Mutations in a nanobody designed against ribosomal protein bL21

The target was the bacterial large ribosomal subunit protein bL21: MSYAIIKTGGKQYRVRQGDRLRVEKLAGDVGAEISLDSVLALGGGADLKLGDGLGLVTAKILAHGRGRKIRIWKSKRRKGYEKRQGHRQSYTEIQITALPA

The starting nanobody, numbered sequentially along its chain, was: QVQLVESGGGLVQAGGSLRLSCVVSGSVSSYLLVGWYRQAPGKQRELVAAILEDGIPGYVDSVKGRFTISKDNAKKTVYLQMNSLKPEDTADYFCNLDLGGLRDNSVWGQGTQVTVSS

Co-folded model of the target and the binder:
Amino acid sequence: MSYAIIKTGGKQYRVRQGDRLRVEKLAGDVGAEISLDSVLALGGGADLKLGDGLGLVTAKILAHGRGRKIRIWKSKRRKGYEKRQGHRQSYTEIQITALPA
Amino acid sequence: QVQLVESGGGLVQAGGSLRLSCVVSGSVSSYLLVGWYRQAPGKQRELVAAILEDGIPGYVDSVKGRFTISKDNAKKTVYLQMNSLKPEDTADYFCNLDLGGLRDNSVWGQGTQVTVSS
């Protein structure tokens, strides 16, 4: 089965058509199709294709969100002057709709 | 902690050969790919060859047929055999280990210089 290796938000992912994954926040409305242009490699045959101009990976934006608060599970009493915000990373959930031809 | 150390660079005449080594040290249970990148003066770093964890290799067109990437899992070493070298292959060569989006998803070595004289 064909796959691509893409880089977005400083991270690399191996993706296939139909995969759902969370990536660093991307621009676009939920439901929009977008193109991912940082394609590092295409695989699925005997060899891995590398180089510039491998084409685009197309994805559909499924959701935008923020991750759960991390490291902020408290079982102790609240203190008066504390409004604590968890550190949350914005993400975009996408579904891969097409790999380059 | 994962570390990469490149070696094998040097000065070579056009048409000659070099073999680069990238020794991976530290605990690595899985990774996405190991890539050899190069950067010539004034240019961006570019991927030239990669090998997946399962051993499938890949090459850019400019090095296909001349370069061979391979690995030896027992020695935790990835090799780049460079044959029929050309002056345009002159660059700093870096290996990179990609962990597939985990904490440090990309680890780089210090580089090894390859100079091909005409």
């Amino acid at each position: 089965m064909s796959y691509a290796i893409i880089k977005t938000g400083g991270k690399q992912y191996r993706v296939r058509q139909g995969d759902r994954l969370r990536v660093e926040k991307l621009a676009g409305d939920v439901g929009a199709e977008i193109s991912l242009d940082s394609v590092l490699a295409l695989g699925g045959g005997a060899d891995l294709k590398l180089g510039d101009g491998l084409g685009l990976v197309t994805a559909k934006i499924l959701a935008h969100g923020r991750g759960r608060k991390i490291r902020i599970w408290k079982s102790k009493r609240r203190k008066g002057y504390e409004k604590r915000q968890g550190h949350r990373q914005s993400y975009t959930e996408i579904q891969i709709t097409a790999l380059p031809a | 902690q994962v570390q990469l150390v490149e070696s094998g660079g040097g000065l070579v005449q056009a048409g000659g050969s070099l073999r680069l080594s990238c020794v991976v040290s530290g605990s690595v249970s899985s990774y996405l790919l190991v890539g050899w990148y190069r950067q010539a003066p004034g240019k961006q770093r570019e991927l030239v060859a990669a090998i997946l964890e399962d051993g499938i290799p890949g090459y850019v067109d400019s090095v296909k047929g001349r370069f061979t990437i391979s690995k030896d899992n027992a020695k935790k070493t990835v090799y780049l055999q460079m044959n029929s070298l050309k002056p345009e292959d002159t660059a700093d060569y870096f290996c990179n280990l990609d962990l597939g989006g985990l904490r440090d998803n990309s680890v780089w070595g210090q580089g090894t210089q390859v100079t091909v004289s005409s």

All structures were computed, and each mutational effect came from comparing predicted interfaces rather than from measurement.

The first candidate combined L52F, I56V and G58P in CDR2, and scored far below the starting design, which served as the template. Binder L52 had packed against target Y3 and L48, I56 against target D47, and G58 had lain at the edge of target L48 and L50. The candidate had no reliable docked position, so the responsible mutation could not be identified.

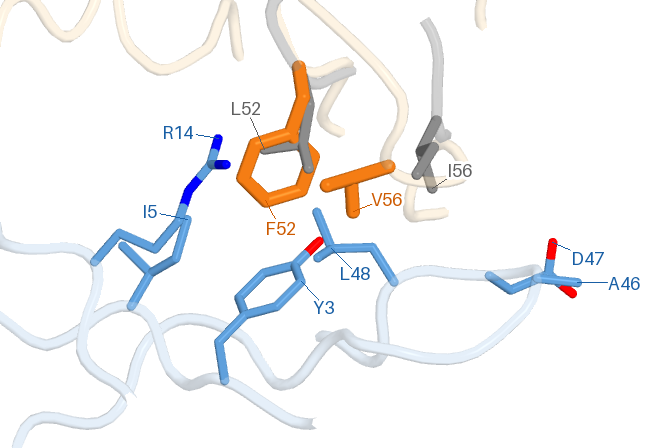
L52F and I56V overlaid on the template's pose near target Y3, D47 and L48, with old side chains gray, new ones orange and target residues blue. These views use one predicted model apiece and draw its polar contacts as dashes; some don't hold up in repeat predictions, and the text doesn't count them.

L52I alone was predicted to be neutral and was not retained. Isoleucine kept the contact with target L48 but lost that with Y3, suggesting that packing against Y3 from this position contributed little.

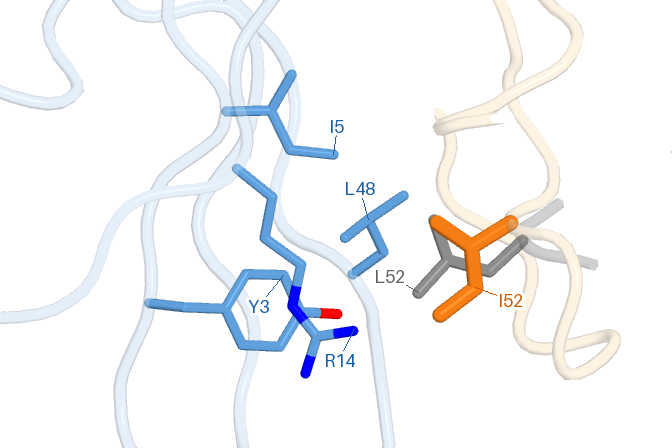
L52I beside target Y3 and L48.

L32I, in CDR1, was predicted to be beneficial. Leucine had rested against target Q12 and R14, whereas isoleucine also reached I5 and Y13. Salt bridges appeared from binder D54 to target R14 and from binder D98 to target K7. Branching closer to the backbone may have fitted the target's strands better. This candidate became the template.

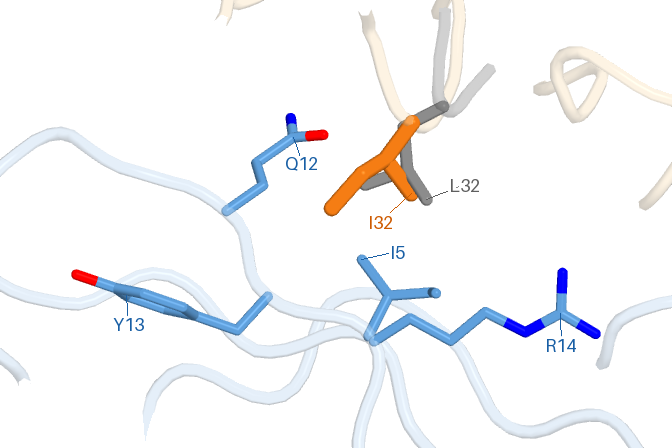
L32I with target I5, Q12, Y13 and R14.

With L33Q, also in CDR1, predicted binding was much weaker. The leucine had packed against target I5 and Q12, and with glutamine the complex could not be modelled with confidence. A polar amide was probably a poor replacement for a hydrocarbon side chain against I5.

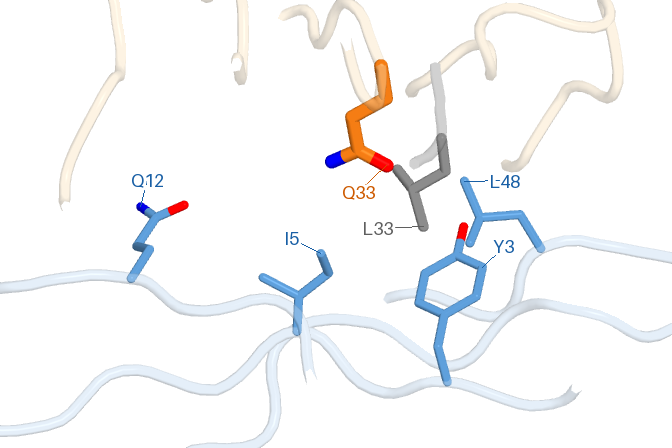
L33Q near target I5 and Q12.

The candidate carrying L33M, L52A and D98S scored far above the template and replaced it. M33 kept the packing on target I5 but not on Q12, while A52 gave up most of the leucine's contact with target Y3, I5 and L48. In CDR3, S98 lost the salt bridge to target K7 but still hydrogen-bonded to Q12. The binder shifted: N96 formed a hydrogen bond to target Q12, and N105 bonded to the Q12 backbone and packed against target K11. Binder I32 left target Q12 and Y13, and the salt bridge from D54 disappeared. The smaller side chains may have let CDR3 settle around Q12, although the mutations were not tested separately.

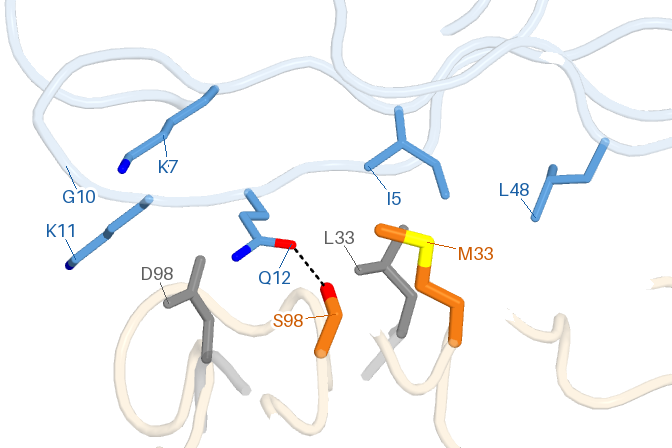
L33M and D98S with target I5, K7, K11 and Q12.

Together, A50W, G58A and G100W were predicted to be strongly deleterious. Binder A50 had packed against target L50, while G58 had only grazed target L48 and L50, and G100, in CDR3, target Q12. No dependable binding mode remained. Each mutation added bulk, making crowding a plausible cause.

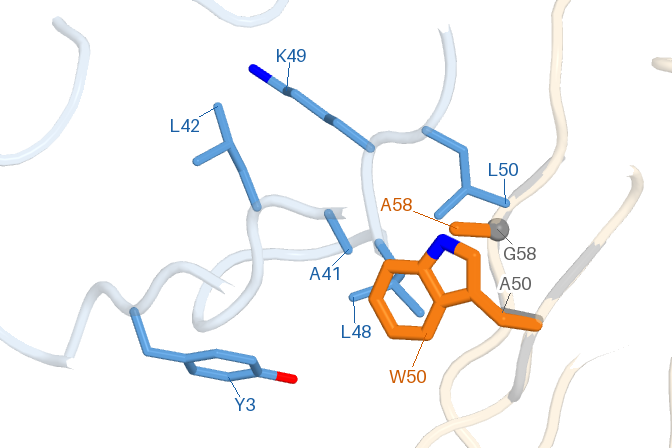
A50W and G58A overlaid on the template's pose near target L48 and L50.

The candidate with A52I, G58D and G100D was expected to be a much weaker binder. All three original residues had made only marginal contact, and the candidate could not be placed reliably on the target. Isoleucine at 52 had been tolerated in the earlier pose, so the aspartates were the likelier cause, particularly the one beside hydrophobic target L48 and L50.

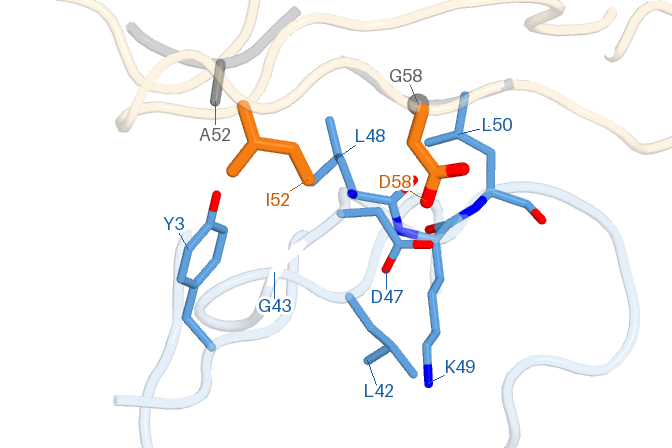
G58D and A52I overlaid on the template's pose near target Y3, L48 and L50.

S98Y on its own scored far below the template. Tyrosine preserved the hydrogen bond to target Q12 and added packing on I5 and Q12. However, binder I32 and M33 both lost target I5, and binder P57 lost its backbone hydrogen bond to target L48. The ring appeared to displace CDR1, a cost not offset by new contacts from binder I32 to target Y3 and binder D104 to target K11.

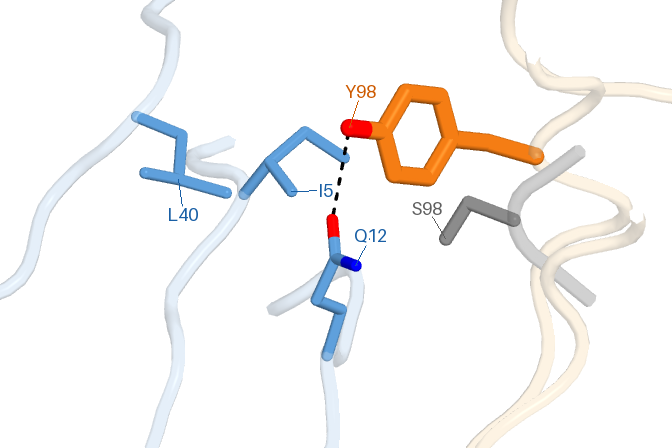
S98Y with target I5, Q12 and L40.

Predicted binding was much weaker with G58W, L102I and R103H. In CDR3, L102 had only brushed target K11 and R103 had made no stable contact. The candidate yielded no trustworthy complex. A tryptophan next to the backbone pairing between binder P57 and target L48 seemed the most disruptive change, but its effect was not isolated.

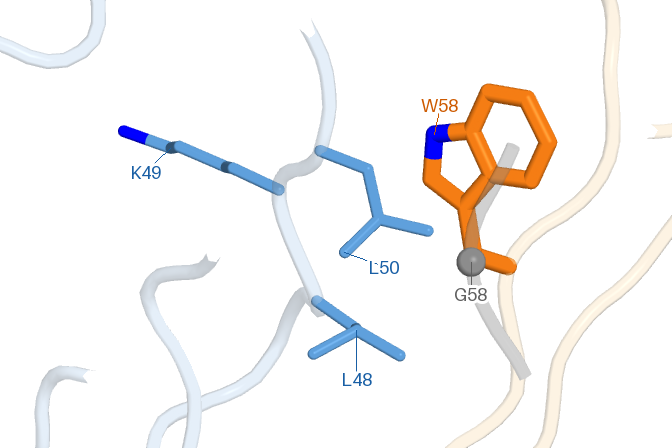
G58W beside target L48, K49 and L50.

I32G was predicted to be deleterious. Removing the side chain ended its packing on target I5 and R14, and the glycine backbone instead hydrogen-bonded to target Y3. Binder M33, Y37 and L47 gained contacts with target A41, Q12 and L40, respectively, but the hydrogen bonds from binder P57 to target L48 and binder S98 to target Q12 were lost. Isoleucine thus seemed to help hold the whole binder in register.

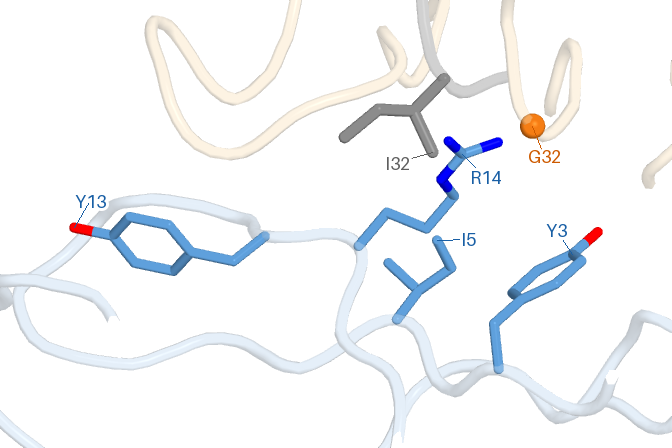
I32G near target Y3, I5 and R14.

The adjacent CDR2 mutations P57G, G58E and Y59H together scored far below the template. P57 had paired with the backbone of target L48, while G58 and Y59 had lightly touched target L48 and L50. The resulting pose was too uncertain to interpret. Added flexibility at 57 or a charge beside the leucines could have undone the pairing.

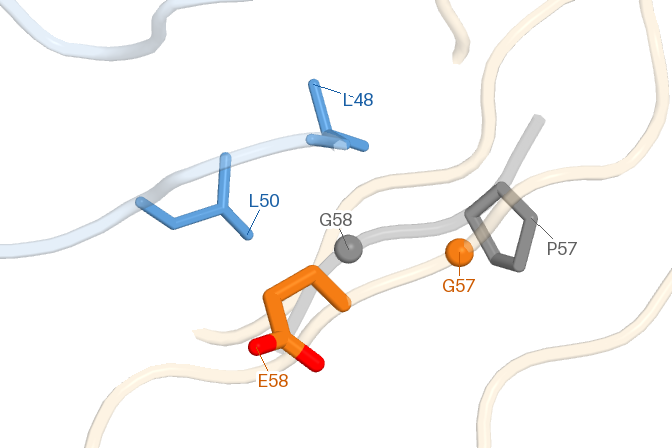
G58E and P57G with target L48 and L50.

Combining G58Y, N96L and S98W was predicted to be strongly deleterious, and no convincing complex emerged. Binder N96 and S98 had both hydrogen-bonded to target Q12. Leucine has no side-chain donor or acceptor, tryptophan is far larger than serine, and tyrosine may have crowded target L48 and L50, so any of them could have contributed.

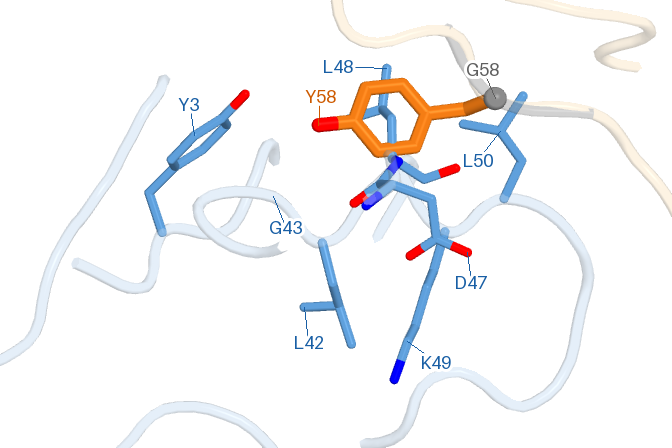
G58Y overlaid on the template's pose near target L48, K49 and L50.

Y59H alone scored level with the template and was not kept. Histidine, like tyrosine, only skimmed target L48 and L50. This suggested that the earlier loss with P57G, G58E and Y59H arose mainly at positions 57 or 58.

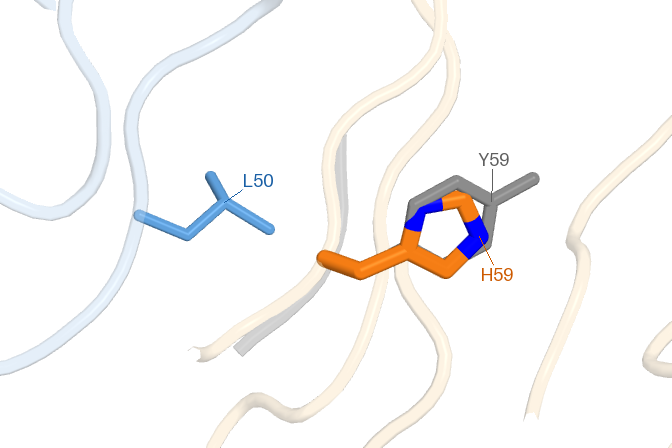
Y59H beside target L50.

The candidate with I56V and S106N was expected to be a stronger binder. V56 packed against target D47 as isoleucine had. In CDR3, S106 had hardly reached target Q12, whereas the longer asparagine packed against it and hydrogen-bonded to the backbone of target G10. Framework residue L47 of the binder also gained contact with target L40. The new contacts pointed toward S106N, although the pair was not separated. Both mutations entered the template.

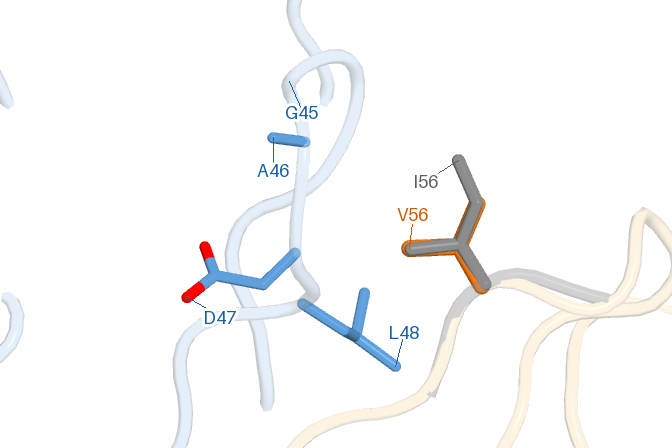
I56V with target G45, A46, D47 and L48.

Y59E with S98H gave much weaker predicted binding. E59 remained peripheral, and H98 packed against target Q12 while keeping the hydrogen bond. The surrounding network changed, however: binder N96 lost its bond to target Q12, N106 switched from target G10 to Q12, and binder L47 lost target L40. Binder G101 gained a backbone bond to target Q12, and V56 reached target L48. As with tyrosine, a ring at 98 may have disturbed its neighbours, though a cost from the glutamate could not be excluded.

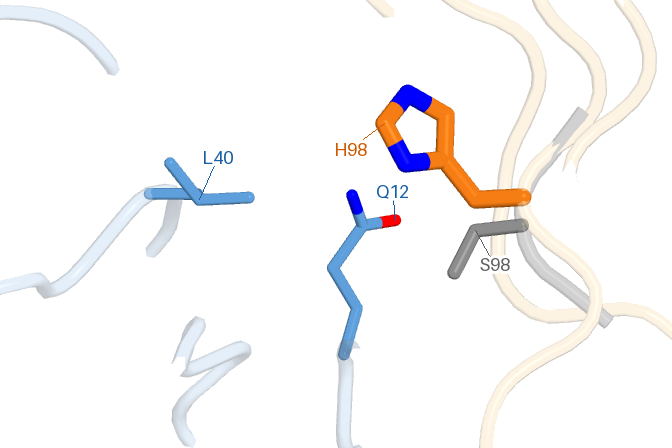
S98H with target Q12 and L40.

M33V, P57F and L102Y were jointly predicted to be neutral and were not carried forward. V33 still packed against target I5 but no longer reached L40. F57 kept the backbone bond to target L48, showing that this modelled contact did not require proline. Y102 gained a hydrogen bond to target K11 involving the backbone, and binder V56 gained packing on target L48. Small gains and losses may have cancelled.

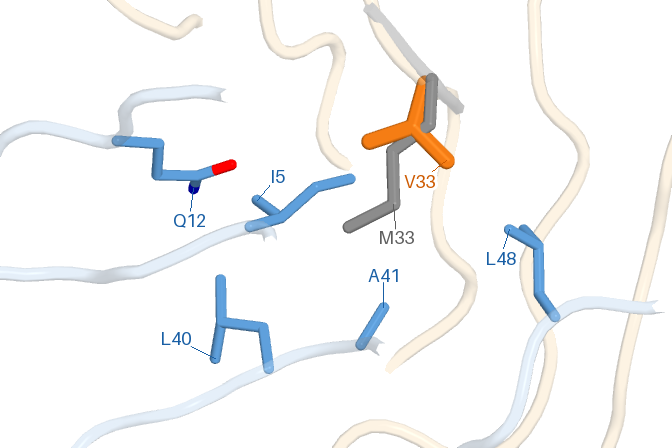
M33V near target I5 and L40.

The candidate carrying Y31T and G100R scored below the template. In CDR1, threonine lost the tyrosine's slight contact with target R14, while R100 brought a positive charge close to that same arginine, probably causing repulsion. Binder N96 lost its bond to target Q12, N105 its packing there, and binder L47 its contact with target L40. New contacts from binder E53 to target R14, D54 to target Y3 and A52 to target L48 evidently did not compensate.

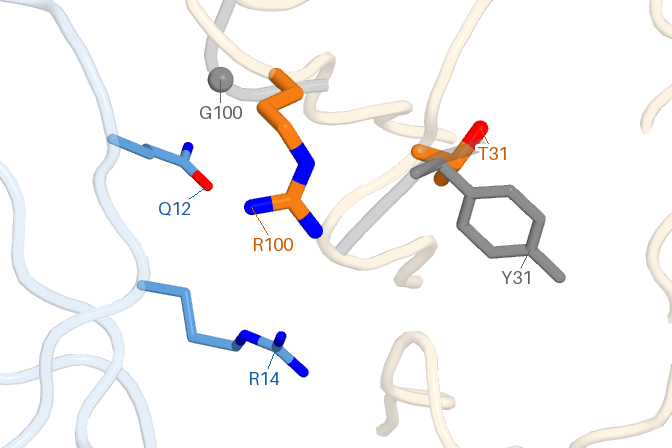
G100R and Y31T with target Q12 and R14.

The best design was the template containing L32I, L33M, L52A, I56V, D98S and S106N. It scored far above the starting nanobody and had a confidently predicted interface.

Its sequence was: QVQLVESGGGLVQAGGSLRLSCVVSGSVSSYIMVGWYRQAPGKQRELVAAIAEDGVPGYVDSVKGRFTISKDNAKKTVYLQMNSLKPEDTADYFCNLSLGGLRDNNVWGQGTQVTVSS

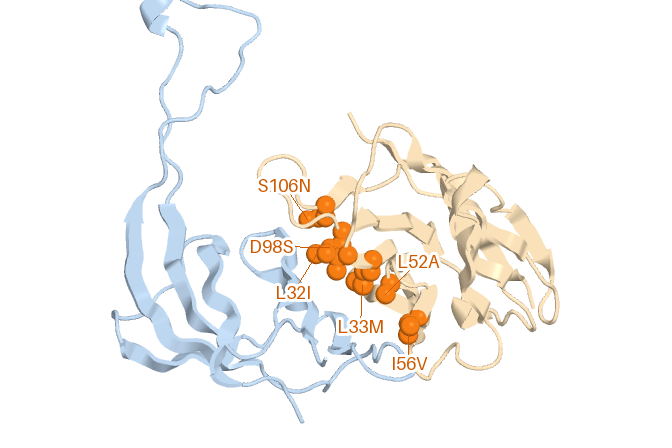
The final complex, with the target pale blue, the binder pale orange and side chains that differ from the start as orange spheres.

Overall, the predictions favored hydrophobic packing combined with a compact polar network. CDR1 was best served by isoleucine at 32, against target I5 and R14, and a nonpolar residue such as methionine at 33, against target I5 and L40. Binder L47, A50 and V60 covered target L50, with L47 also reaching L40. Binder V56 lay against target D47, the backbone at 57 paired with target L48, and alanine sufficed at 52. Around target G10, K11 and Q12, small uncharged hydrogen-bonding residues were favored: asparagine at binder positions 96, 105 and 106, and serine at 98.

The predictions disfavored removing the side chain at binder position 32, placing glutamine at 33 or putting an aromatic ring at 98. Every candidate that replaced binder G58 or G100 scored below its template, including the one that set a positive charge near target R14. Those candidates all carried other mutations, so keeping both glycines was the cautious choice rather than a demonstrated requirement.